User: I want to learn what makes a nanobody better against one target, a VOC family protein from Actinomycetes. Here is the target.
Target sequence: MPEPRGIDNVFVEVGDLDEAVGWYERVVGLTLKVRTPDMAVLDVGGDVAGIVLSSADQVSPTKVWFEVADARDAATELGVQTFPIPTGLTAEVVDPWGNRIGFTDYTARPDLARS
And here is the nanobody we start from.
Starting design: QVQLVESGGGLVQPGGSLRLSCAASGFTLSKYAMSWVRQAPGEGFEWVSSIFKDGVTYDGDSAKGRFTTSRDDAKNTLYLQMSNLQPEDTGVYYCATGPGFIGGEYAFSWGQGTQVTVSS

This is the structural model for those sequences.
Amino acid sequence: MPEPRGIDNVFVEVGDLDEAVGWYERVVGLTLKVRTPDMAVLDVGGDVAGIVLSSADQVSPTKVWFEVADARDAATELGVQTFPIPTGLTAEVVDPWGNRIGFTDYTARPDLARS
Amino acid sequence: QVQLVESGGGLVQPGGSLRLSCAASGFTLSKYAMSWVRQAPGEGFEWVSSIFKDGVTYDGDSAKGRFTTSRDDAKNTLYLQMSNLQPEDTGVYYCATGPGFIGGEYAFSWGQGTQVTVSS
């Protein structure tokens, strides 16, 4: 049996790497750590999985939710509303290439929130 | 009372141009990312373009090279300059708060829309 120790990275396909790095910096607050001709590795912080942006001619959309302290604060900053989920609230947006990016809190299950 | 009002739609021939306006009241437009979206008859919403607080724009595939989003802070108004319009561009155009989204149900505020019809 494999014995995974956690998610290492999540790959997100985009149509233009330079535009995408800018978008994810503006919307998510991620910072570029490594840039190659066809990938951009974004630092999510802490000891969690990273985000790797990869270029594609036809993007297959991915859905990624980031844990935040308060999804309502994220919603206000982004100009969107929240919706409820089993663990709390989520604010969700779509990047220019169709990827769904959410900001989720654990207000309904604080026992599951990251410390 | 937060309100967005679109205008400038109409009937044009293929290859024509239109300038859509989105007048905001009750809030300062430049404090938010703003988006244009459209809905063709019988279809879901399609994201067209967004403009961020710093003025940087992102365009959807259907808009690249043909549409330009801009903002006039003094008039608190968002614009969409559309050129080389084609029948596939027919639909209701909305402005909304937010940098991009699936449909309009998560935006803080939406306008009522303006109809664009492209036909010969």
How does it sit?

Reply: Every structure and every effect on binding discussed here comes from a structure prediction model's scoring of the interface, not from an experiment. Residues are numbered sequentially along each chain.

In the model, the binder's CDR2 lies against a target helix. F52 packs on W23, R26 and V27, D54 forms a salt bridge with R26, and V56 also packs on R26. Y58 packs on E19, W23 and P96, and its side chain hydrogen-bonds to R26 and to the backbone of E19 and W23. Nearby, K53 pairs with E77, K64 pairs with E19, and W47 packs on P96.

CDR3 runs along target strands and a loop. G100, Y106 and F108 make backbone hydrogen bonds with V94, Q81 and G79. T97 also meets G79, P99 packs on V27, L78 and V93, and I102 packs on V94. From CDR1, Y32 packs on G79.

User: Tell me whether P99M with F108N affects how the binder binds the target.

Reply: It seems to: predicted binding weakens, so the running best stays. P99 packs on V27, L78 and V93, while F108 covers G79 and V80 and pairs with G79 through its backbone. The model can't place either new residue with confidence. One possible reason is that asparagine, small and polar, can't replace phenylalanine's large nonpolar ring, but the two replacements aren't separated.

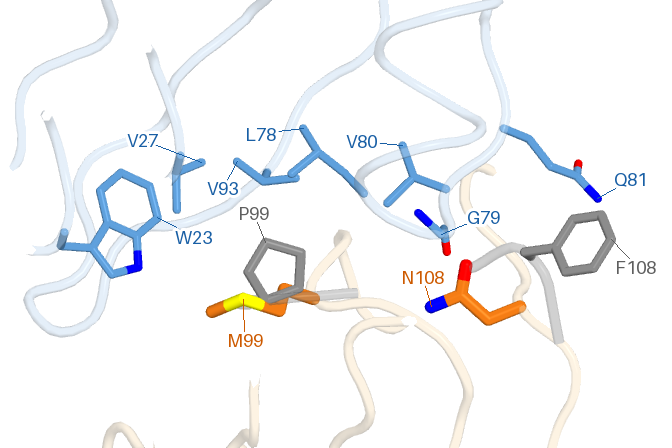
P99M and F108N in close-up, old side chains gray, new ones orange, and target residues W23, V27, L78, G79, V80, Q81 and V93 blue. Only one of the repeated predictions is pictured each time, with dashes for its possible hydrogen bonds; the text follows the consensus of the predictions, so the two can differ.

User: Indicate whether Y58F with I102Y raises, lowers, or preserves binding to the target.

Reply: Lowers it, by prediction, and neither replacement is kept. Y58 both packs and hydrogen-bonds at the helix, and I102 packs on V94. Neither new side chain has a reliable modelled position. Phenylalanine keeps the ring but lacks the hydroxyl, so lost hydrogen bonding may contribute; I102Y could matter too.

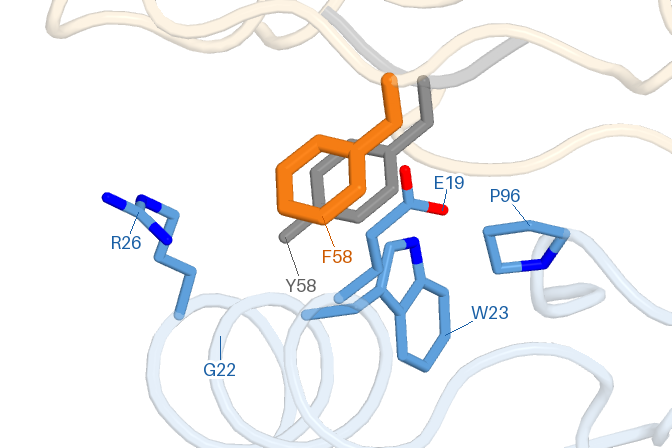
Y58F in close-up, with target residues E19, G22, W23, R26 and P96.

User: Would the Y106K, A107K variant bind the target weaker than the running best, or stronger?

Reply: Weaker, most likely, according to the model, so it is set aside. Y106 pairs with Q81 through its backbone and packs on F83; A107 makes only slight contact with G79, V80 and Q81. The modelled positions of both lysines are uncertain. At 107, a long charged chain replaces a very small one and may not fit, though the pair can't tell us which lysine does the harm.

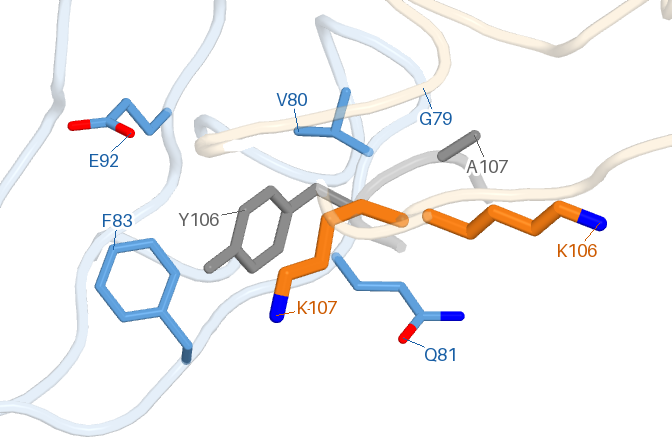
Y106K and A107K laid onto the earlier design's pose, with target residues G79, V80, Q81, F83 and E92.

User: How's binding affected by G100F with F101V?

Reply: Negatively, the model predicts, and the running best is unchanged. G100 shares a backbone hydrogen bond with V94, and F101 lightly brushes the same residue. The variant's pose is too uncertain to show what replaces those contacts. Phenylalanine's bulk in place of glycine may disturb this close approach, but F101V might share the blame.

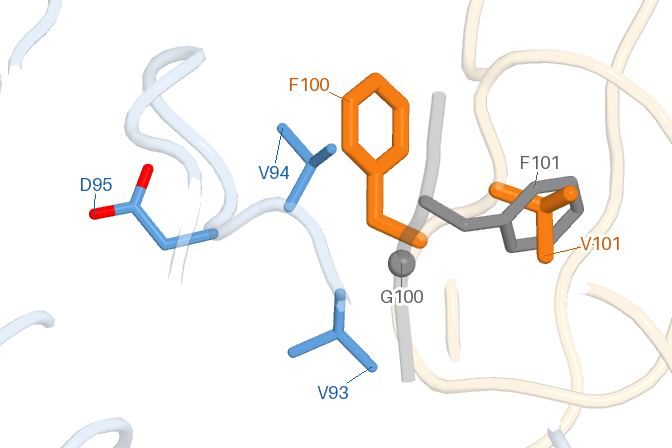
G100F and F101V in close-up, with target residues V93, V94 and D95.

User: Tell me whether G104P with A107S affects how the binder binds the target.

Reply: It seems to: predicted binding improves, and both replacements are carried forward. Position 104 has no steady target contact before or after. At 107, light contact becomes a hydrogen bond from the binder's backbone to Q81, while P99 loses its packing on L78. The new hydrogen bond may help, but it isn't made by serine's side chain, and G104P can't be ruled out as the source of the gain.

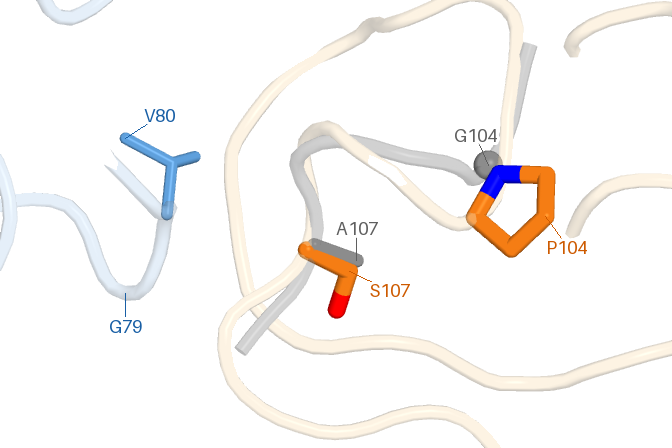
G104P and A107S in close-up, with target residues G79 and V80.

User: Indicate whether D54E with Y58E raises, lowers, or preserves binding to the target.

Reply: Lowers it, by a large predicted margin; the running best remains. D54 pairs with R26, and Y58 joins E19, W23, R26 and P96. Neither glutamate gets a trustworthy placement. D54E keeps the negative charge on a longer chain, whereas Y58E removes an aromatic ring, which may be the greater loss. This candidate alone can't settle that.

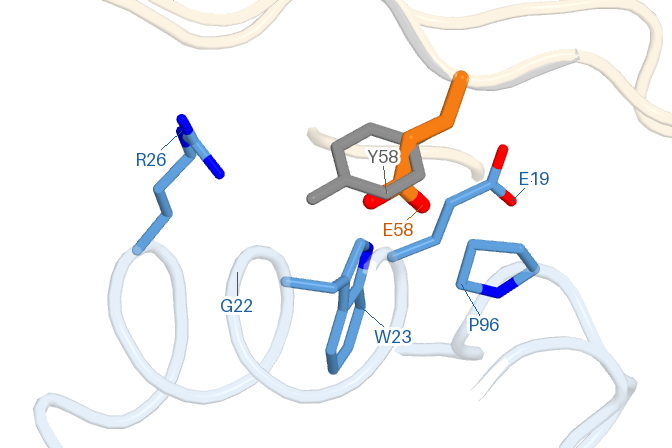
Y58E laid onto the earlier design's pose, with target residues E19, G22, W23, R26 and P96.

User: Would the Y58I, Y106F variant bind the target weaker than the running best, or stronger?

Reply: Weaker, most likely, and by a lot in the prediction, so neither replacement is adopted. Y58 holds the helix by packing and hydrogen bonds; Y106 packs on F83 and pairs with Q81 through its backbone. The model is unsure where both new residues go. Isoleucine is nonpolar but has neither ring nor hydroxyl, a plausible cause, with Y106F as a possible contributor.

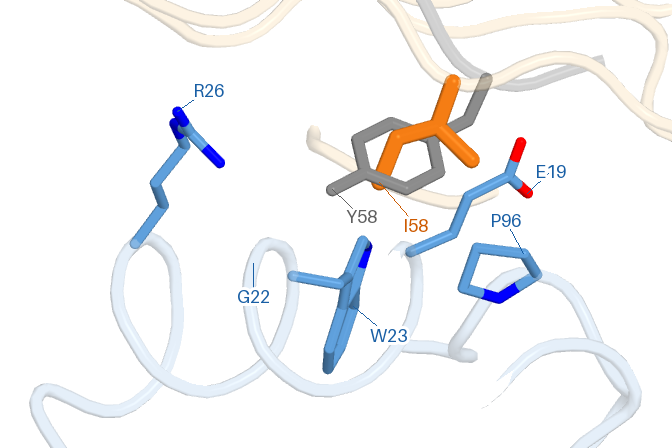
Y58I in close-up, with target residues E19, G22, W23, R26 and P96.

User: How's binding affected by Y58E on its own?

Reply: Negatively, and strongly so in the prediction; Y58 stays. With nothing else altered, the loss belongs to this replacement. Tyrosine's packing on E19, W23 and P96 and its hydrogen bonds have no confidently modelled substitute. Glutamate can hydrogen-bond, but it offers no ring to pack, which probably matters here.

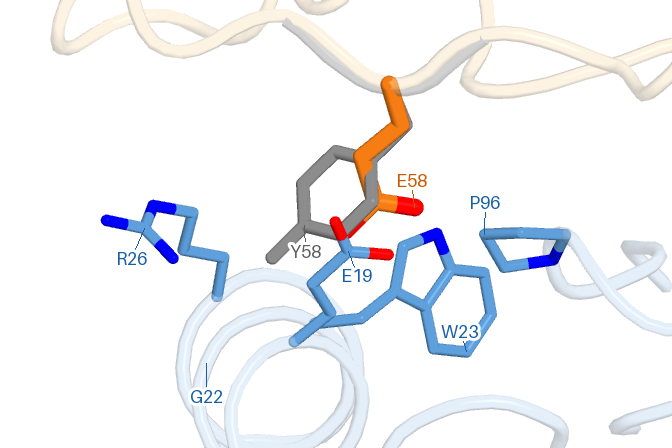
Y58E alone, laid onto the earlier design's pose, with target residues E19, G22, W23, R26 and P96.

User: Tell me whether Y58R with G100H affects how the binder binds the target.

Reply: It seems to: predicted binding weakens greatly, and the candidate is dropped. Y58 has the same helix contacts as before, while G100 now only grazes V93 and V94. Neither new side chain settles into a dependable pose. Arginine can hydrogen-bond but lacks the aromatic ring, a likely handicap; histidine's bulk at 100 may add to it.

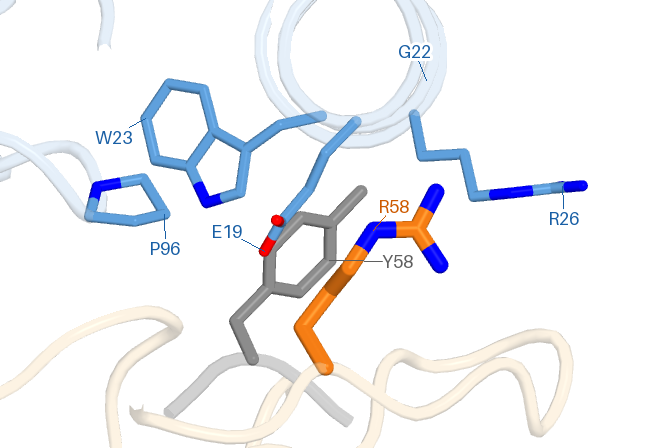
Y58R in close-up, with target residues E19, G22, W23, R26 and P96.

User: Indicate whether Y32L raises, lowers, or preserves binding to the target.

Reply: Raises it, the model predicts, so L32 joins the running best. This is a single replacement, so the gain is its own. Y32 packs on G79, and L32 does too. The listed contacts therefore don't explain the improvement; they show only that a nonpolar leucine can take over the tyrosine's place.

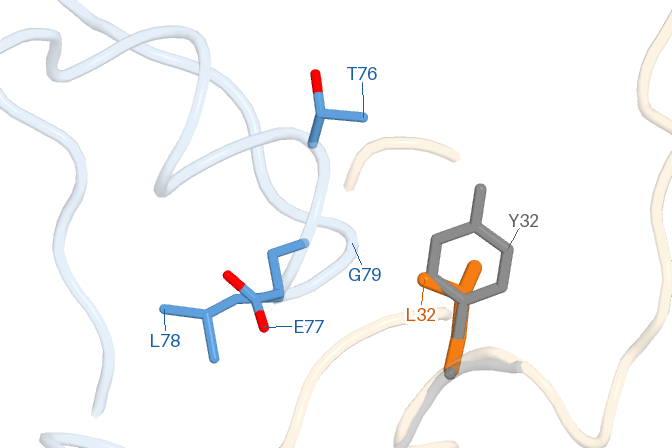
Y32L in close-up, with target residues T76, E77, L78 and G79.

User: Would the Y58H variant bind the target weaker than the running best, or stronger?

Reply: Weaker, most likely, with a large predicted drop; Y58 is retained. Here the new contacts are visible: H58 still packs on E19 and W23, but the packing on P96 and the hydrogen bonds to R26 and the backbone of E19 and W23 are gone. Histidine's smaller ring seems unable to do all of tyrosine's work.

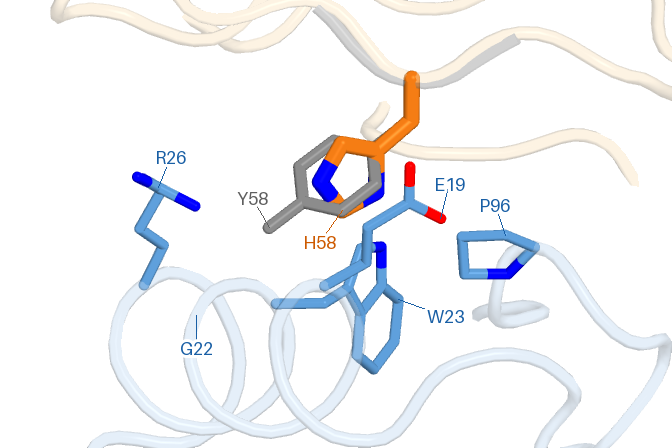
Y58H in close-up, with target residues E19, G22, W23, R26 and P96.

User: How's binding affected by G98V with F108H?

Reply: Negatively, with a large predicted loss, and the running best holds. G98 lies lightly against L78, G79 and V80, and F108 packs on G79 and V80 besides its backbone pairing with G79. Neither replacement is placed with confidence. Valine adds bulk where glycine had none, which may crowd the contact, but F108H could be equally responsible.

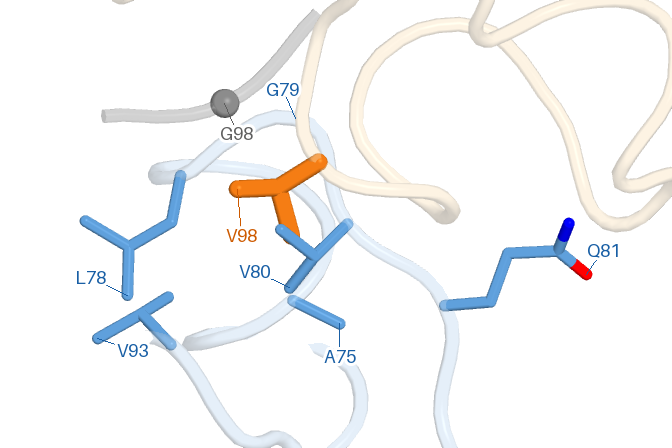
G98V laid onto the earlier design's pose, with target residues A75, L78, G79, V80, Q81 and V93.

User: Tell me whether I102A with Y106R affects how the binder binds the target.

Reply: It seems to: predicted binding improves, and both replacements are carried forward. I102 packs on E92, V93 and V94, whereas A102 only lightly touches E92, V94 and R100. R106 keeps the backbone pairing with Q81 and the packing on F83, but loses Y106's contact with E92. Contacts shrink overall, so they don't explain the gain, and it can't be assigned to either replacement.

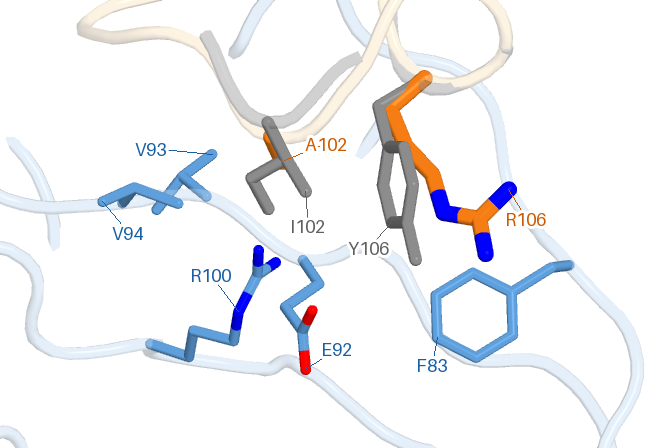
I102A and Y106R in close-up, with target residues F83, E92, V93, V94 and R100.

User: Indicate whether D54Q with E105R raises, lowers, or preserves binding to the target.

Reply: Lowers it, and by a wide predicted margin, so neither is kept. D54 forms the salt bridge with R26; E105 merely skims Q81. The variant's pose is unreliable at both positions. Glutamine has no charge to pair with R26, a reasonable suspect, though E105R also reverses a charge.

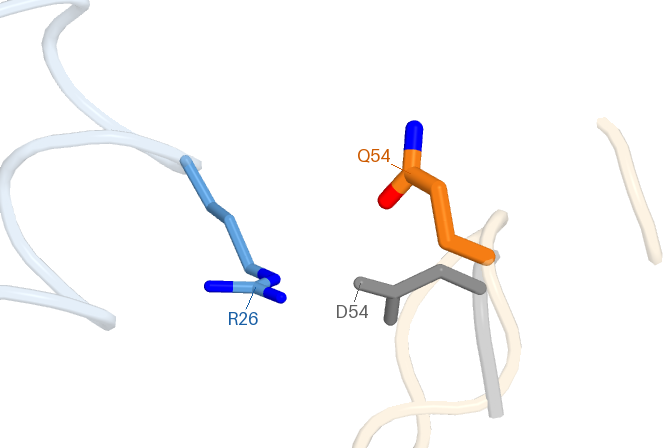
D54Q in close-up, with target residue R26.

User: Would the A102P, F108I variant bind the target weaker than the running best, or stronger?

Reply: Weaker, most likely, by the model's estimate, and the running best stands. I108 keeps F108's backbone pairing with G79 and its packing on G79 and V80. P102 still makes only light contact, now reaching V80 and V93 as well as E92, V94 and R100. The contacts don't account for the loss, and either replacement could cause it.

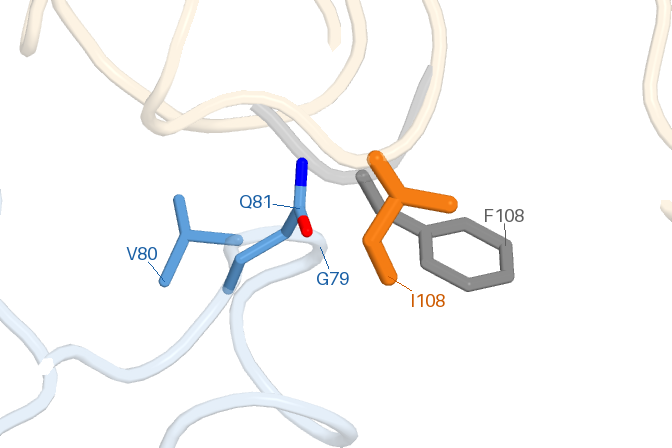
F108I in close-up, with target residues G79, V80 and Q81.

User: How's binding affected by D54S with R106Q?

Reply: Negatively, and heavily in the prediction; D54 and R106 remain. D54 pairs with R26, while R106 pairs with Q81 through its backbone and packs on F83. Neither new residue has a clear modelled position. Serine is short and uncharged, so it can't replace the salt bridge, but R106Q may also contribute.

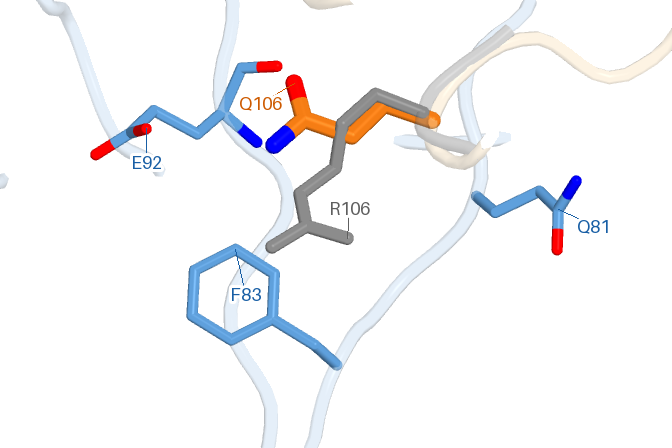
R106Q in close-up, with target residues Q81, F83 and E92.

User: Tell me whether D54E with E105R affects how the binder binds the target.

Reply: It seems to: predicted binding weakens greatly, and the candidate is not adopted. D54 again brings its salt bridge with R26, and E105 its faint touch on Q81. The model can't fix either replacement in place. Glutamate retains the charge, so charge alone may not be enough at 54; its extra length could matter, unless E105R is to blame.

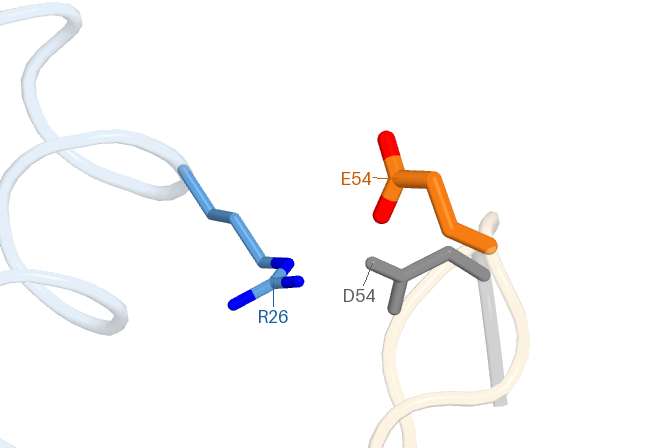
D54E in close-up, with target residue R26.

User: Indicate whether L32V with V56L raises, lowers, or preserves binding to the target.

Reply: Lowers it, with a large predicted drop, so L32 and V56 stay. V32 still packs on G79, and L56 still packs on R26, just as the residues they replace do. The contacts offer no explanation, and the pair doesn't show which replacement hurts.

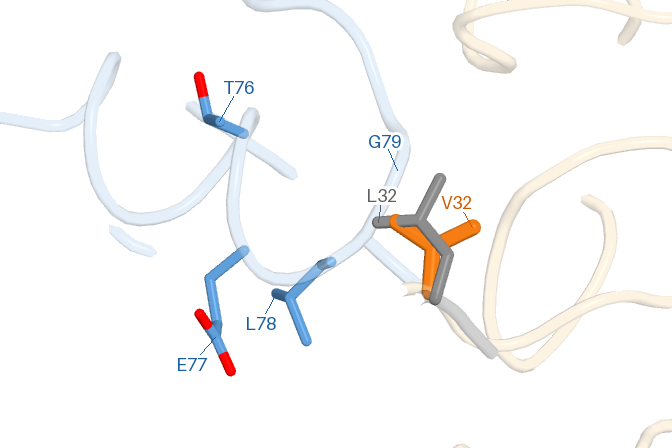
L32V in close-up, with target residues T76, E77, L78 and G79.

User: Which design is the overall best, then?

Reply: The one carrying Y32L, I102A, G104P, Y106R and A107S. It is predicted to bind far better than the starting design, with a confident modelled interface.
Final design: QVQLVESGGGLVQPGGSLRLSCAASGFTLSKLAMSWVRQAPGEGFEWVSSIFKDGVTYDGDSAKGRFTTSRDDAKNTLYLQMSNLQPEDTGVYYCATGPGFAGPERSFSWGQGTQVTVSS

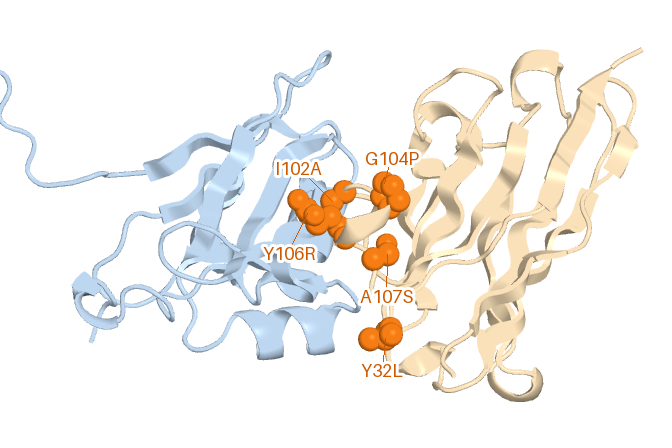
The whole final complex, target pale blue and binder pale orange, with the side chains that differ from the start as orange spheres.

User: So what does this target want from a binder?

Reply: The predictions favor keeping the CDR2 anchor on the helix. The clearest case is Y58, which supplies both a ring and a hydroxyl to E19, W23, R26 and P96. Glutamate and histidine each fail there alone, and phenylalanine, isoleucine and arginine fail in company. At 54, keep aspartate facing R26: glutamate, glutamine and serine all accompany large losses, though never alone.

In CDR3, keep F108 against G79 and V80, and keep glycine at 98 and 100, where bulkier residues appear only in weaker candidates. That evidence is all from paired replacements. Small residues look suitable at 102 and 107, as alanine and serine, and arginine is acceptable at 106, where the backbone pairing with Q81 persists. At 32, leucine is favored over tyrosine against G79; valine is doubtful, having been tried only with V56L.

Above all, avoid trading away Y58, and don't judge a replacement by its contacts alone: some candidates keep theirs and are still predicted to bind worse.